# Substitutions in a minibinder against a DUF3368 protein

The target was a bacterial DUF3368 domain-containing protein.

Target sequence: MTTRVVVTDACVLINLIHVGRLPILDDLPGYEFVIPDHVYEEVADPSQRRALDEALGHGKLKKEPLVDLGAIELYASLRATLGSGEAACLAMAVTAGWMIASDERRLFRRQVVARLGQDRLMTTVRLYVLAIEAGLLSVEQADQDKDELERRRFRTGVASFRDLVKGRGWARIERPDPDRAHLRKRPASAQGVVQAKRA

Starting minibinder: SSASRRRALRSLRRLQRLLVQNPGGDRAVQREMDELLRELVKLMRRIREEGPDEDTEAELRRLERRLRRMMREQRRRRRR

Folding the sequences together gives this model.
């Protein structure tokens, strides 16, 4: 069995904190989650920091320094266009061959896809689908979390996780358009930008 | 020499700690730290590829002095 390592950005963490779901990062089988020191420092709100520290104390979610010289070199280059947490996540993931969890969409998303490929990008929506399939929470619990995140301005573009887990998403509604054009605008890729303060 | 390279590495790690500890700081301070980081990385590449010389040693000393000033300023702000 091969464990996939996922470098997690601050927006994903903060969203999980808002809905009390940091334990997903401990419990999701086949995955290990890490955060760069830079991301840890971006979670500055005292109550959010306490929640993050508690999760780190469980020992599954890990805080990692950026110490590889190649990663530091890439980080320095990326800082010309990316924020500190974004640059650290991407530098770490590229040099280690890891995945990234992020809901950012514009420049950062393009950089992630260009360097790592789409299949190494995990959104919050994808994280929830994996968690439901692993039995960590129900569709109903995930939908409640979705509604709470949407009240906090994180837009998922999903009416219910039921459509993603059982029906392979809402593309099935109209009976198979092979090009799937109506799903290209799924807001899952837009949600993190609104929540991230855009730093 | 390997001594020059070890000094540059030590400075780079100190700067990384400073960068991490200043997440909501002044944007001008962040830019200065990012500039110093780029200069140190460039200097380390030069030392690795061409070996140290008088010019790289002078530049390393300049960057070390600049880093020490930043560290002193950071400590003053945090103690307030």

All structures and binding outcomes here were predicted by computation, and none was measured in an assay.

## Round 1: L9E

Leu9, in the binder's first helix, had no stable contact with the target. With L9E, predicted affinity increased greatly, and this variant became the incumbent, the best design so far. Glu9 and binder Arg13 now lay against target Leu69, while binder Met44 moved from Leu69 to Glu73. Glutamate may have paired with nearby binder arginines, arranging their aliphatic stems around the leucine.

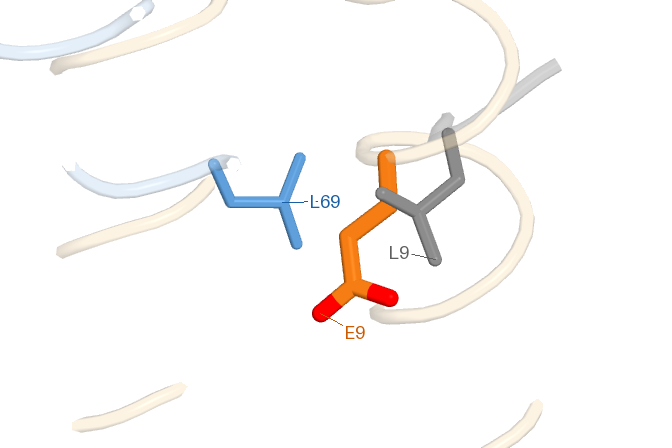
L9E beside target Leu69, with the old side chain gray, the new one orange and the target blue. Dashes in these pictures mark polar contacts in a single prediction; the text goes by what most predictions agree on, which may be fewer bonds.

## Round 2: R45Y

Arg45, in the second helix, formed a salt bridge with target Glu73. R45Y was disfavored by the calculation and was dropped. Tyr45 hydrogen-bonded to Glu73 and reached Leu69, but binder Glu9 and Arg13 left Leu69, and Arg13 lost its hydrogen bond to the backbone of target Val67. The bulky ring may have crowded out the first helix.

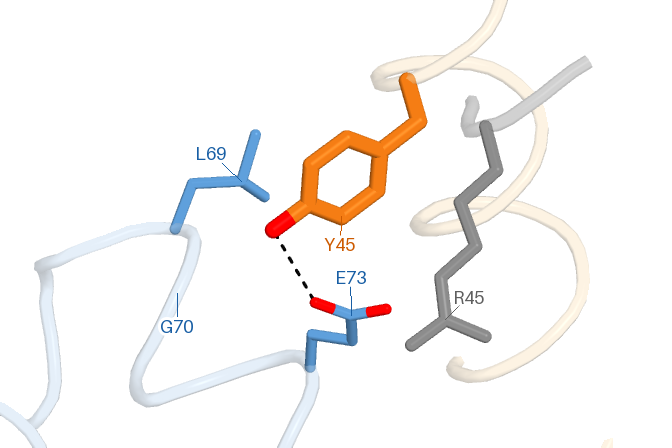
R45Y with target Leu69, Gly70 and Glu73.

## Round 3: Q16V

Gln16, in the first helix, hydrogen-bonded to target His38 and nestled against Leu66, Ile72 and Tyr75. Q16V was predicted to be strongly deleterious, so the incumbent stood. Val16 retained only Ile72, and the binder shifted, breaking the Arg13 backbone bond. Short and nonpolar, valine probably could replace neither glutamine's reach nor its amide.

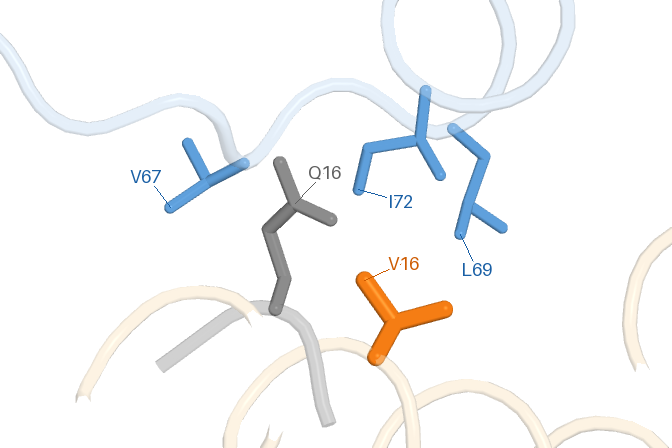
Q16V with target Val67, Leu69 and Ile72, the old binder overlaid on the new pose.

## Round 4: P23F/Q30Y/D34Y

The binder's loop residue Pro23 rested on target Glu41. In the second helix, Gln30 grazed target Arg79 and Asp34 formed a salt bridge with it. P23F/Q30Y/D34Y ranked far lower and was discarded. No reliable binding arrangement emerged. Losing the charge pair, altering the loop or adding aromatic bulk could each have been responsible.

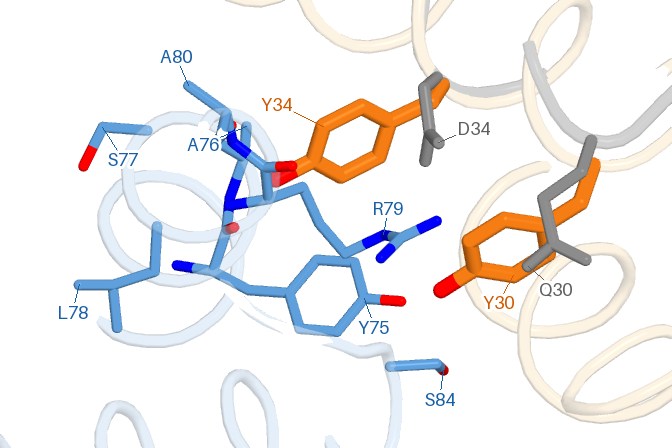
Q30Y and D34Y near target Tyr75, Ala76 and Arg79, overlaid on the earlier pose.

## Round 5: L12N/Q30R

Binder Leu12, in the first helix, leaned on target Ile72, and Gln30 lay at the edge of target Arg79. Predicted affinity decreased sharply with L12N/Q30R, and neither was kept. Asn12 still met Ile72 and bonded to the backbone of target Leu66, but Glu9 and Arg13 lost their hold around Val67 and Leu69. A polar group on a hydrophobic patch, or repulsion between Arg30 and Arg79, might explain the decline.

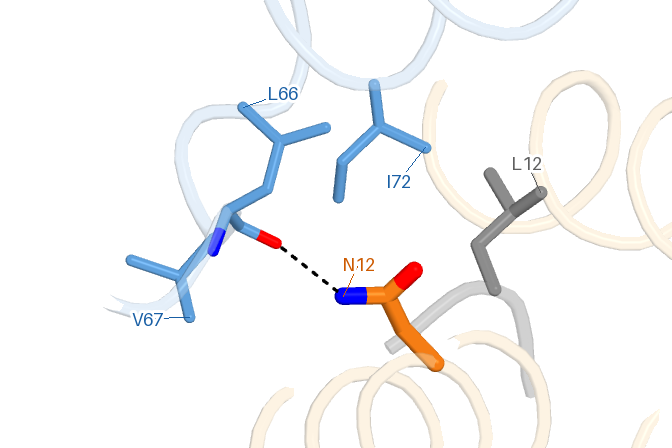
L12N with target Leu66, Val67 and Ile72.

## Round 6: L37M

Leu37, in the second helix, sat against target Tyr75 and Ala76. L37M was computed to be unfavorable, and leucine stayed. Met37 touched the same residues, so the contacts offered no explanation, though a more flexible side chain may cost more to hold in place.

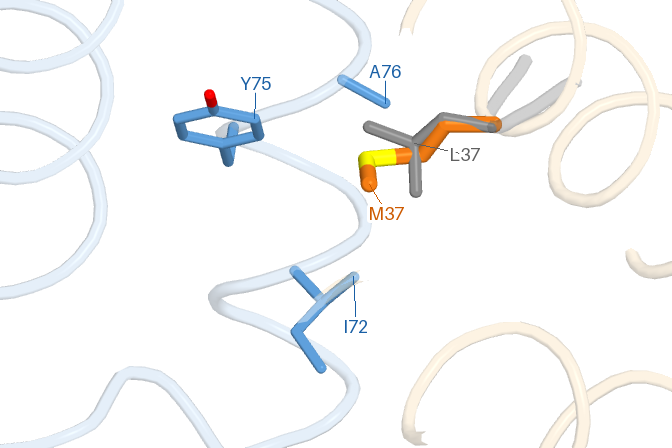
L37M with target Ile72, Tyr75 and Ala76.

## Round 7: Q16V/V20A/P52A

Binder Gln16 bonded to target His38, Val20 covered target Asp37, His38 and Glu41, and Pro52 lay in a loop without lasting target contact. Q16V/V20A/P52A ranked below the incumbent and was set aside. The binder shifted, with Val16 touching Val67 and Ile72 and Ala20 only brushing Asp37 and His38. Removing glutamine was the likely cause, given round 3, although this decline was less severe.

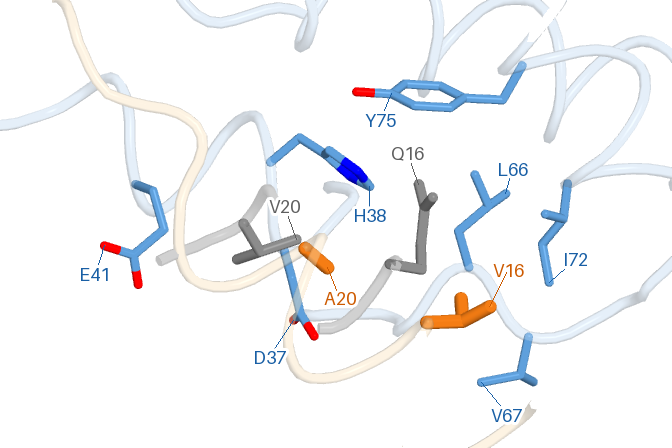
Q16V and V20A with target Asp37, His38, Glu41, Val67 and Ile72.

## Round 8: R45Y/R48Y

Binder Arg45 and Arg48 both formed salt bridges with target Glu73. The calculation strongly disfavored R45Y/R48Y, leaving the incumbent in place. Both tyrosines settled on Leu69, the binder moved, and Glu9 and Arg13 lost the same contacts as in round 2. The steeper decline suggested that a second ring added crowding, or that Glu73 needed a positive partner.

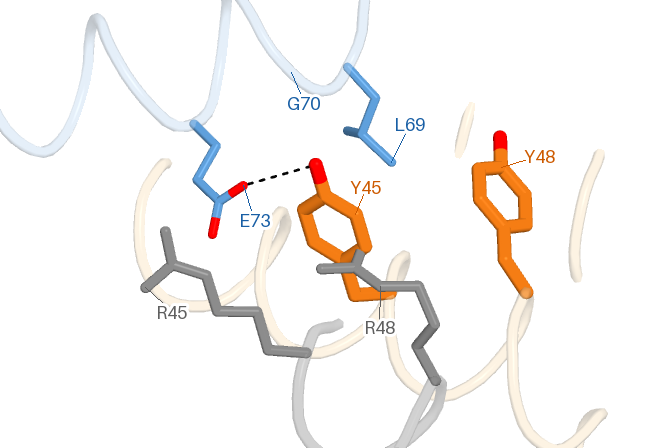
R45Y and R48Y with target Leu69, Gly70 and Glu73.

## Round 9: L37I

Binder Leu37 again started in contact with target Tyr75 and Ala76. L37I caused a large decrease in predicted affinity and was rejected. Ile37 only skimmed Ile72, Tyr75 and Ala76, and binder Met44 and Arg48 parted from Glu73. Since methionine also ranked lower, this site seemed to select leucine's particular shape, beyond simple hydrophobicity.

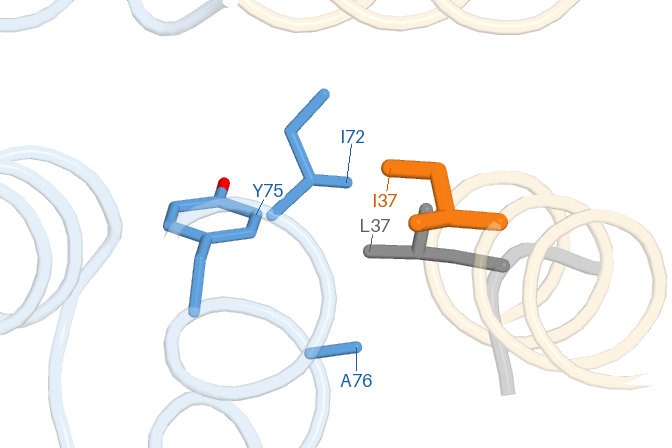
L37I with target Ile72, Tyr75 and Ala76.

## Round 10: A8V/Q21K

Neither Ala8 nor Gln21, both in the first helix, made persistent contact with the target. A8V/Q21K was predicted to be beneficial and joined L9E in the new incumbent. The new side chains also stayed off the target, while binder Arg45 gained packing against Glu73. Any effect was presumably indirect and could not be assigned to either substitution.

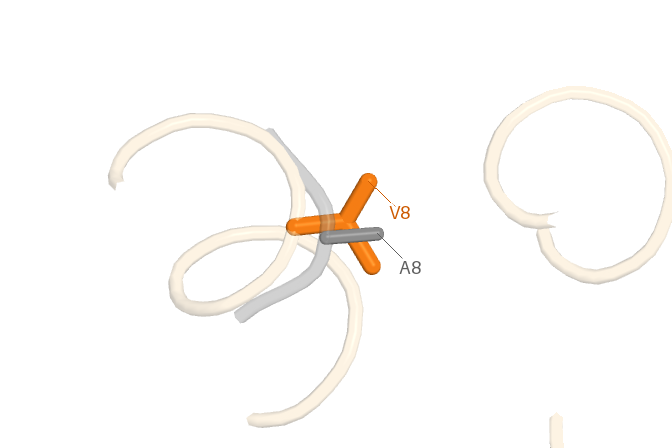
A8V, with no target residue near enough to draw.

## Round 11: L19I/V20A/V41I

Binder Leu19 touched target Tyr75, Val20 lay on Asp37, His38 and Glu41, and Val41 met Glu73. Predicted affinity increased with L19I/V20A/V41I, and all three were carried forward. Both isoleucines kept their predecessors' partners, and Ala20 gave up Glu41. Binder Leu12, Gln16 and Pro23 gained packing against target Leu69, His38 and Glu42, respectively. The first helix may have seated more closely, but no single substitution could be credited.

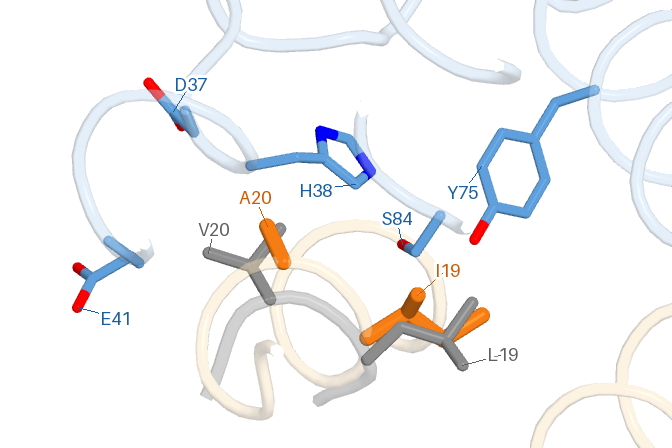
L19I and V20A with target Asp37, His38, Glu41 and Tyr75.

## Round 12: L12I/E50D

Binder Leu12 now spanned target Leu69 and Ile72, whereas Glu50, in the second helix, had no regular partner on the target. L12I/E50D was predicted to be neutral and was not adopted. Ile12 preserved both contacts, suggesting that either aliphatic shape fitted, and Asp50 remained off the interface. The salt bridge from binder Arg78 to target Glu41 disappeared without an evident net cost.

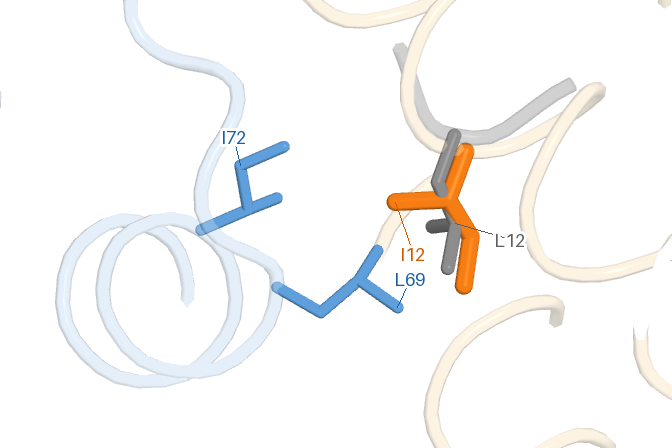
L12I with target Leu69 and Ile72.

## Round 13: L12I/Q16V/E57A

Binder Leu12 contacted target Leu69 and Ile72, Gln16 engaged His38, Leu66, Ile72 and Tyr75, and Glu57, in the third helix, had no stable target contact. L12I/Q16V/E57A was computed to be highly unfavorable and was abandoned. The variant could not be placed on the target with confidence. Ile12 had just been tolerated, so Val16 was the leading suspect, although E57A was never tested alone.

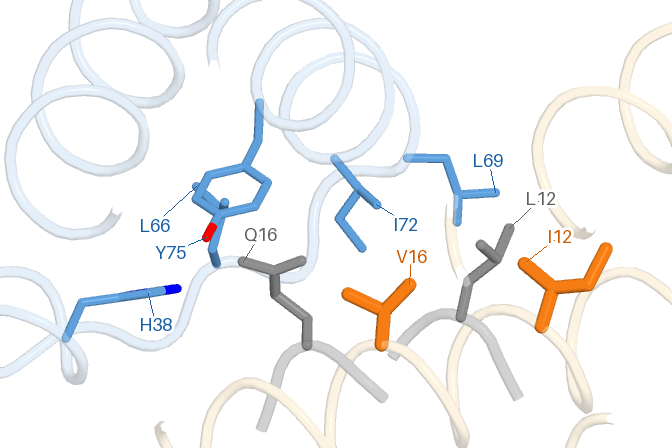
L12I and Q16V with target His38, Leu66, Leu69, Ile72 and Tyr75, overlaid on the earlier pose.

## Round 14: P52A

Pro52, in the loop between the second and third helices, made no sustained target contact. P52A ranked much lower, and proline was retained. No dependable pose was found, which the contacts could not explain. Proline restricts the backbone and may have helped orient the helices, yet the round 7 variant had found a pose without it.

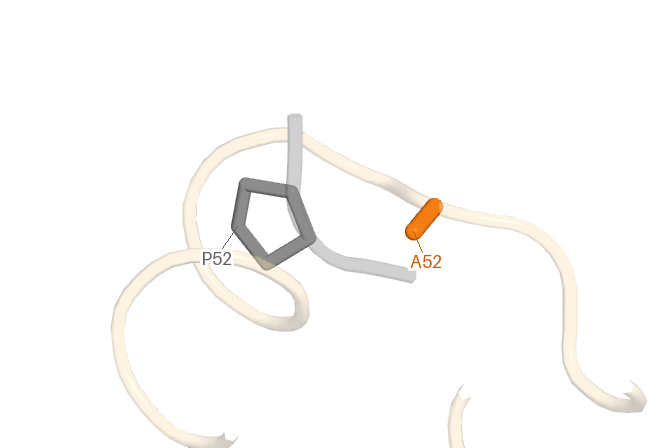
P52A overlaid on the earlier pose, with no target residue in drawing range.

## Round 15: M44L

Met44, in the second helix, rested against target Glu73. M44L left predicted affinity essentially unchanged, so the incumbent remained. Leu44 made only glancing contact with Glu73, and binder Leu12 lost Leu69. Close packing at position 44 apparently contributed little.

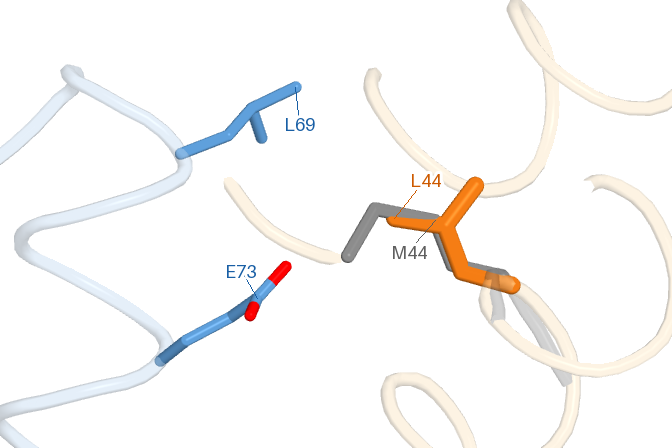
M44L with target Leu69 and Glu73.

## Round 16: R45H

Binder Arg45 still formed its salt bridge with target Glu73. R45H ranked about level with the incumbent and was not taken up. His45 packed against Glu73 and hydrogen-bonded to it. A compact donor thus seemed sufficient, suggesting that tyrosine's difficulty in round 2 lay more in its bulk than in the lost charge.

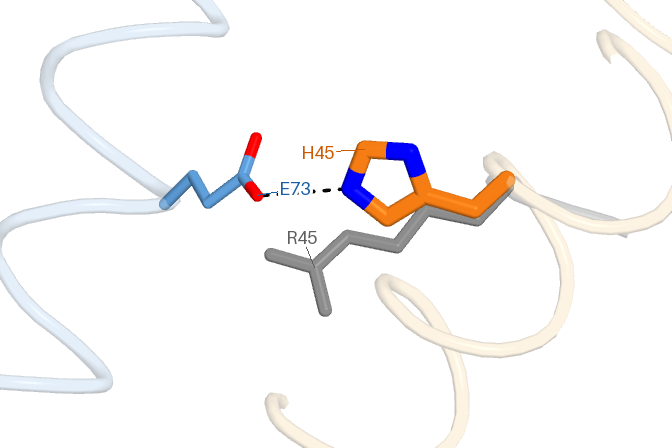
R45H with target Glu73.

## What the predictions favored

The best design came from round 11 and carried A8V/L9E/L19I/V20A/Q21K/V41I. It ranked far above the starting binder, with a confidently predicted interface.

Final sequence: SSASRRRVERSLRRLQRLIAKNPGGDRAVQREMDELLRELIKLMRRIREEGPDEDTEAELRRLERRLRRMMREQRRRRRR

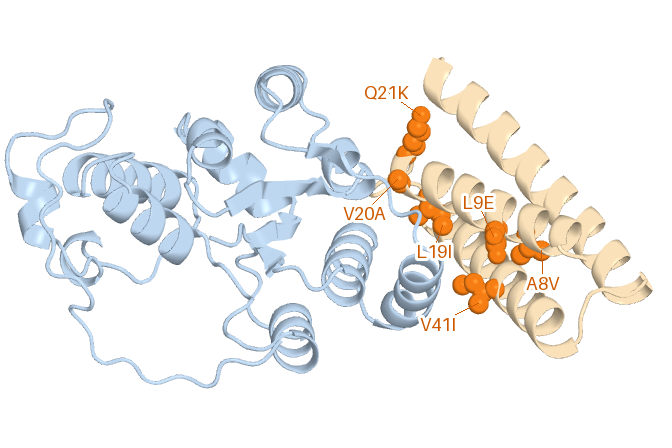
The final complex, with the target pale blue, the binder pale orange and the substituted side chains as orange spheres.

In the binder's first helix, the predictions favored Glu9 beside target Leu69, leucine or isoleucine at position 12 over Leu69 and Ile72, and the long, polar Gln16 bonding to His38. Binder Arg13 was never varied, but its bond to the Val67 backbone vanished in several lower-ranked variants. Ile19 on target Tyr75 and the small Ala20 against Asp37 and His38 were favored as part of a group with Ile41.

In the second helix, the calculation preferred Leu37 against target Tyr75 and Ala76, and arginine or histidine at position 45 facing Glu73. Position 44 accepted methionine or leucine. Binder Asp34 paired with target Arg79, though its contribution was never isolated.

The predictions argued against valine at binder position 16, methionine or isoleucine at 37, tyrosines crowding target Leu69 from the second helix, and alanine in place of the loop residue Pro52.